Client: The starting design is a nanobody against a bacterial acyltransferase. How does it sit on its target?

The target sequence: MNLRSTARSNPLGPNHPVIISTRRAGARLTIGDDFGMTGGSLVCDERISIGDRVWVGANTVIADTDFHPLQPQQRKAAPLDAKTAPIAIADDVFIGMDALILKGVSIGAGAVIGAGSVLRRDVPAGAIVAGNPAVVVGELTD

The starting nanobody: QVQLVESGGGLVQVGGSLRLSCVVSGSVPPTKAIGWYRQAPGKRREMVADIFTARRIDYAGSVKGRFTISRDNAKKTSYLQMNNVKPEDTGVYYCRLYTADGYWGQGTQVTVSS

Consultant: Every structure and outcome here comes from computation, not experiment. Numbering runs sequentially along each chain, without an antibody scheme.

CDR2 lies against the target's strands. Its Asp50 forms a salt bridge with target Arg47, and its Asp58 pairs with Arg28 and Arg47. Binder Phe52 rests on Ser49 and Ala88, while Arg56 hydrogen-bonds to Ser49 and the Ile89 backbone. In CDR3, Arg96 pairs with target Glu46 and Tyr98 lies against Arg47 and Pro86. Lys32 of CDR1 reaches target Ser106 and Asp122, and framework Tyr37 and Met47 meet Glu46 and Arg28, respectively.

Client: What does Thr31→Asn do in CDR1?

Consultant: It is predicted to be neutral. Neither side chain makes lasting contact with the target, so the starting design remains the incumbent, the best so far.

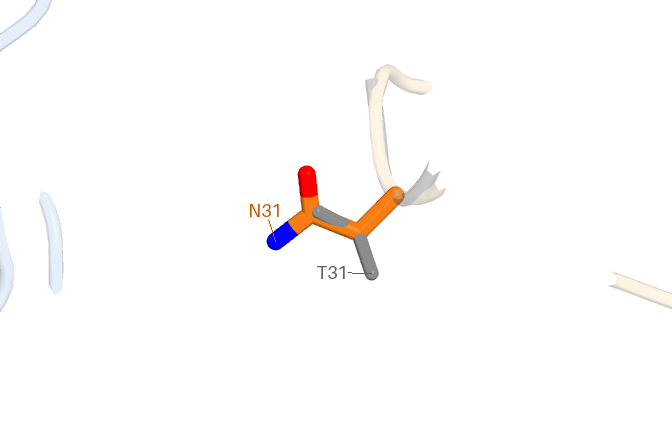
Thr31→Asn, with the old side chain gray and the new one orange; target residues, blue in these close-ups, are too distant to appear. Throughout, dashed lines are the polar contacts of just the one model drawn; only those that persist from model to model count as bonds in the text.

Client: And Asp50→Tyr in CDR2?

Consultant: Predicted affinity decreases sharply. Asp50 pairs with target Arg47, whereas the mutant has no reliable docked position. A bulky, neutral ring cannot form that salt bridge and may also crowd the site.

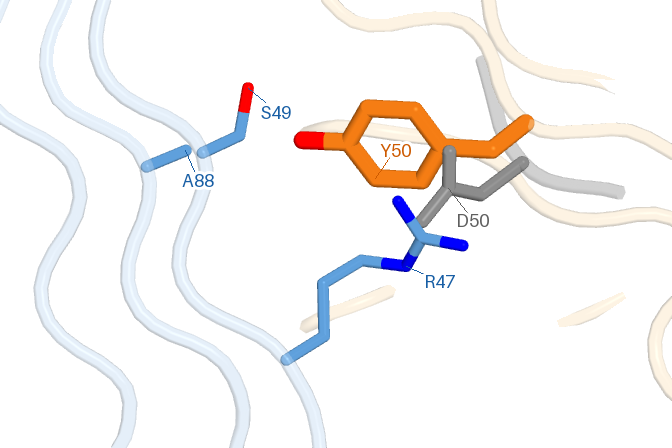
Asp50→Tyr with target Arg47, Ser49 and Ala88.

Client: What about Phe52→Pro, in the same loop?

Consultant: Predicted binding is improved, and this mutant becomes the incumbent. Proline keeps the contact with target Ser49 but gives up Ala88. Binder Thr53 now touches Ala90, and Arg56 trades its hydrogen bonds to Ser49 and Ile89 for contact with Gly51 and a salt bridge to target Asp52. Removing the ring may let CDR2 settle closer to that acidic loop.

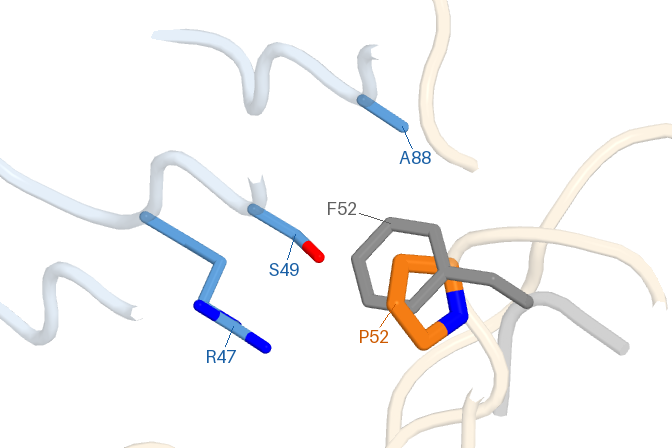
Phe52→Pro with target Arg47, Ser49 and Ala88.

Client: How does Asp50→Thr + Arg56→Val + Arg96→Lys compare?

Consultant: It is computed to be strongly unfavorable, and no dependable complex emerges. In the incumbent, binder Asp50 pairs with Arg47, Arg56 with target Asp52 and Asp91, and Arg96 with Glu46. Lysine preserves a charge, but threonine and valine do not. Lost charge pairing is a plausible cause, though no single replacement can be blamed.

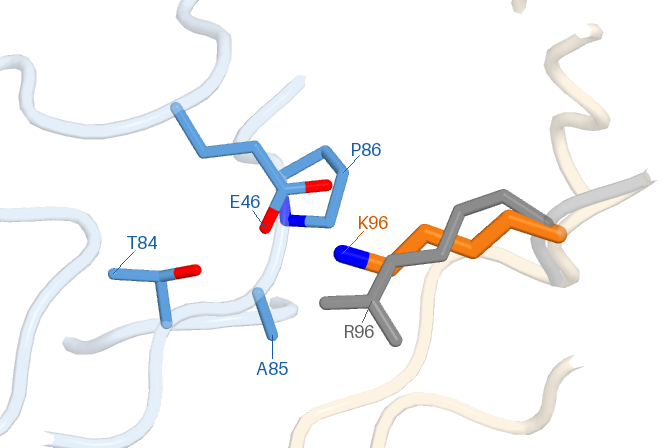
Arg96→Lys, with the mutant laid onto the earlier design's pose, beside target Glu46, Thr84, Ala85 and Pro86.

Client: Back in CDR1, what of Lys32→Pro?

Consultant: That is expected to hurt badly. The lysine hydrogen-bonds to target Ser106 and pairs with Asp122, and the mutant cannot be placed with confidence. Proline removes those interactions and also restricts the backbone, so a distorted loop could matter as much as the missing charge.

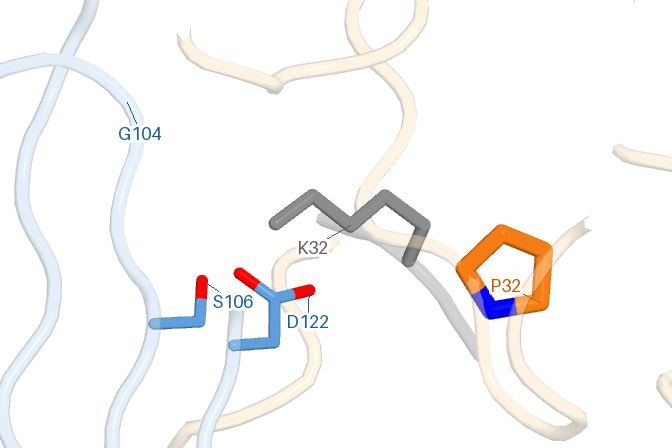
Lys32→Pro with target Gly104, Ser106 and Asp122.

Client: And Tyr98→Leu in CDR3?

Consultant: Predicted binding is greatly reduced, leaving the docking uncertain. Tyrosine lies against target Arg47 and Pro86. Flat aromatic rings suit both arginine and proline, and branched leucine probably cannot offer the same surface.

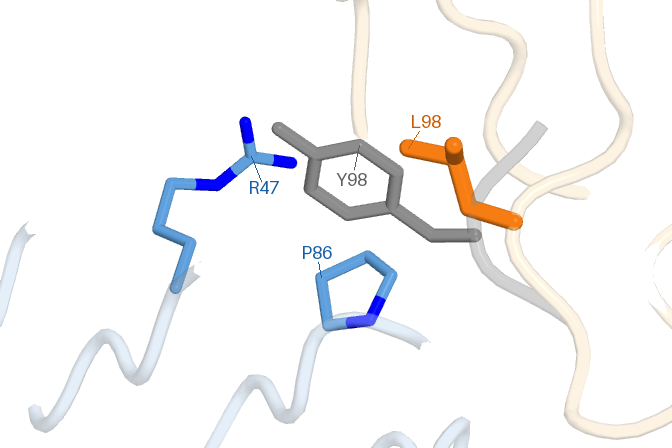
Tyr98→Leu with target Arg47 and Pro86.

Client: Take Lys32→Ser + Asp50→Leu + Arg96→Gln.

Consultant: The combination is predicted to be highly deleterious. It yields no trustworthy binding arrangement, having neutralized the binder's partners for target Asp122, Arg47 and Glu46 at once. Their separate costs are unknown.

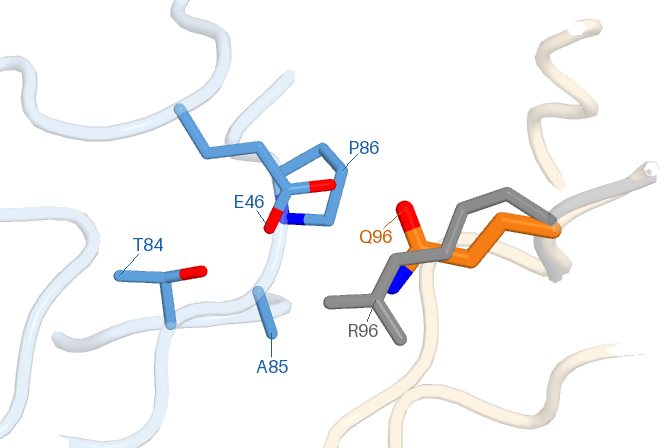
Arg96→Gln, with the mutant laid onto the earlier design's pose, beside target Glu46, Thr84, Ala85 and Pro86.

Client: What happens with Arg55→Asn + Arg56→Lys + Arg96→Thr?

Consultant: Predicted affinity increases, and all three carry forward in a new incumbent. In CDR2, Arg55 only grazes target Asp91 and asparagine makes no stable contact. Lys56 keeps the salt bridge to target Asp52, though not the contacts with Gly51 and Asp91. Thr96 gives up the arginine's hold on Glu46, Thr84 and Pro86.

Meanwhile the framework engages differently. Binder Tyr37 exchanges its hydrogen bond to Glu46 for packing against Arg47 and Pro86, and Arg44 meets target Arg24. Binder Lys32 lets go of Ser106 and Asp122. Perhaps a smaller residue at 96 makes room for this reseating, but the gain belongs to the set. It does show that the contacts of Arg96 and Lys32 can be spared.

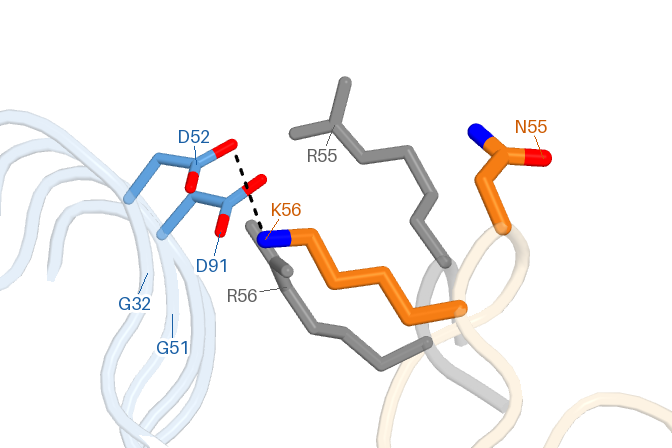
Arg56→Lys and Arg55→Asn with target Gly32, Gly51, Asp52 and Asp91.

Client: How about Asp58→Val in CDR2?

Consultant: Predicted affinity falls steeply. The aspartate pairs with target Arg28 and Arg47, while valine merely brushes Thr30 and Arg47. Binder Tyr37 also loses its packing, and Tyr98 leaves Ala88. Lys32 regains its old partners without making up the difference, which suggests that this basic patch needs an acid opposite it.

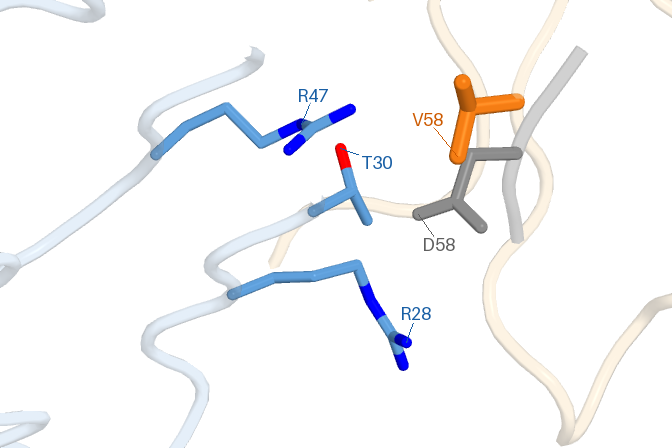
Asp58→Val with target Arg28, Thr30 and Arg47.

Client: And Lys56→Asn?

Consultant: This is computed to be very unfavorable. The salt bridge to target Asp52 disappears, and the shorter, neutral asparagine finds no steady partner. A potentially repulsive approach of binder Asp101 to target Asp122 also goes, but apparently cannot compensate.

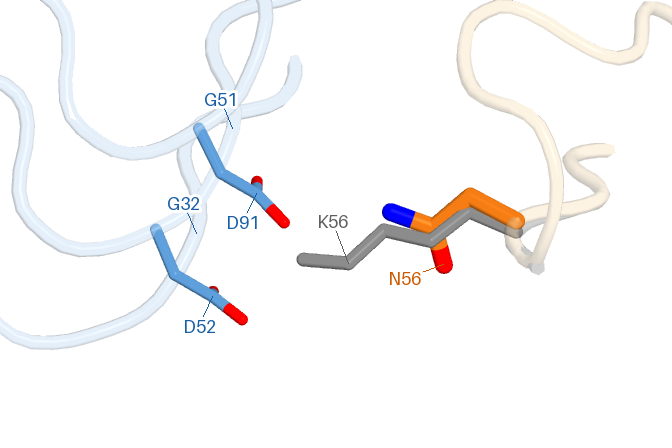
Lys56→Asn with target Gly32, Gly51, Asp52 and Asp91.

Client: What does Tyr98→Ser do?

Consultant: It is expected to hurt severely, and the model finds no convincing way to dock it. In this incumbent, Tyr98 covers target Pro86 and Ala88 while its backbone hydrogen-bonds to Ser106. Serine retains a hydroxyl and could make the same backbone bond, so the missing ring is the likely problem.

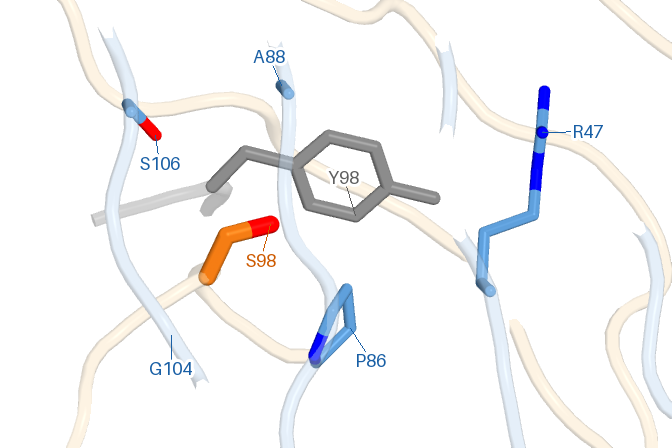
Tyr98→Ser with target Arg47, Pro86, Ala88, Gly104 and Ser106.

Client: What about Lys56→Ser?

Consultant: Predicted binding is much reduced. Serine does not engage target Asp52 as lysine does. Binder Lys32 recovers its salt bridge to Asp122 and Asp101 moves away from that acid, yet neither rescues the mutant. As with asparagine, a short polar group seems a poor substitute for a long positive one.

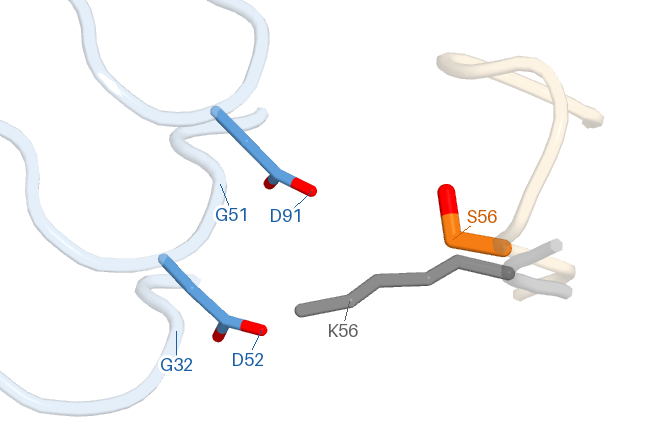
Lys56→Ser with target Gly32, Gly51, Asp52 and Asp91.

Client: And Tyr98→Gln?

Consultant: A large decrease in affinity is predicted, with no well-defined complex. Glutamine has length, but its flexible, polar side chain is unlikely to cover target Pro86 and Ala88 as tyrosine does. Like leucine and serine, it lacks an aromatic face.

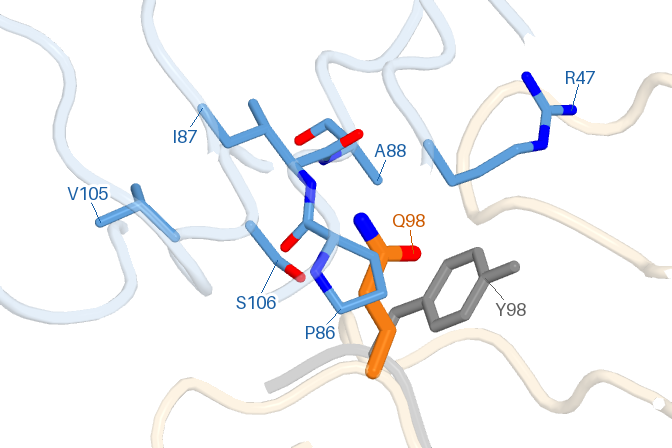
Tyr98→Gln with target Arg47, Pro86, Ile87, Ala88, Val105 and Ser106.

Client: How does Pro52→Leu fare?

Consultant: It is predicted to be beneficial, so leucine joins the incumbent. Both residues rest against target Ser49, but binder Lys56 now reaches Asp91 as well as Asp52. Leucine may free the backbone to position that lysine better, without restoring phenylalanine's ring.

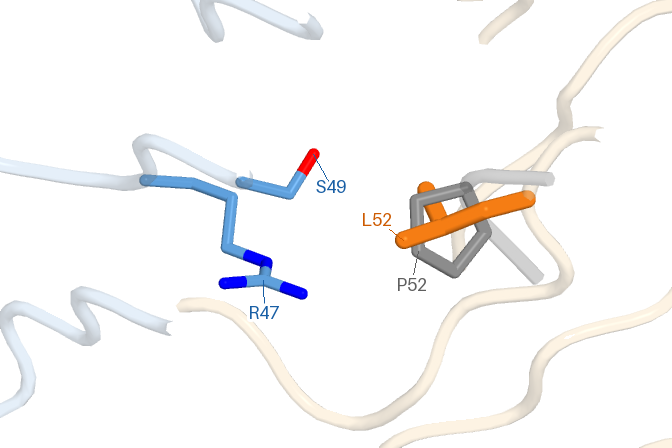
Pro52→Leu with target Arg47 and Ser49.

Client: What about Asp50→Gln + Leu52→Val + Lys56→Val?

Consultant: Together they are computed to be strongly unfavorable, and the binder's placement becomes unreliable. The charges facing target Arg47, Asp52 and Asp91 are removed, and the side chain against Ser49 is shortened. The loss agrees with the single replacements at 50 and 56, so it says little about valine at 52.

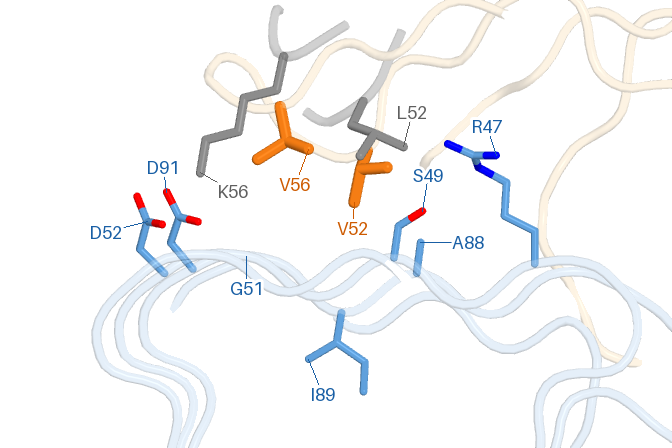
Leu52→Val and Lys56→Val with target Arg47, Ser49, Gly51, Asp52, Ala88, Ile89 and Asp91.

Client: Which design comes out best overall?

Consultant: The one carrying Phe52→Leu + Arg55→Asn + Arg56→Lys + Arg96→Thr relative to the start. Its predicted binding is greatly improved, and its interface is modelled with confidence.

Its sequence: QVQLVESGGGLVQVGGSLRLSCVVSGSVPPTKAIGWYRQAPGKRREMVADILTANKIDYAGSVKGRFTISRDNAKKTSYLQMNNVKPEDTGVYYCTLYTADGYWGQGTQVTVSS

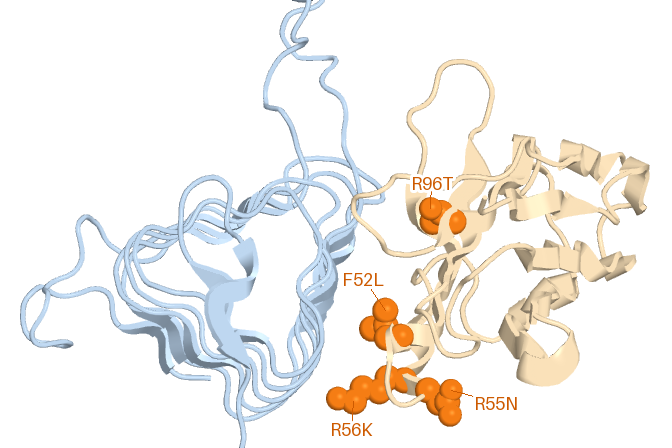
The whole final complex, with the target pale blue, the binder pale orange and side chains that differ from the start as orange spheres.

Client: So what does this target want from a binder?

Consultant: The predictions favor matched charges along CDR2: aspartates at binder positions 50 and 58 facing target Arg47 and Arg28, and a long positive side chain at 56 facing Asp52 and Asp91. They favor leucine over proline, and proline over phenylalanine, at 52 against Ser49. At 98 they favor tyrosine's ring over target Pro86 and Ala88.

Around that core, binder Tyr37, Met47 and Trp104 supply packing. Framework Arg44 and Arg45 pair with target Asp81 and Glu46, and Thr99 and Ala100 hydrogen-bond to Asp122, although none of these positions is probed by a replacement. Position 31 tolerates asparagine, and 55 and 96 need no charge in the final combination.

The changes to avoid, by these predictions, are neutralizing 50, 56 or 58, swapping the ring at 98 for a nonaromatic side chain, and putting proline at 32.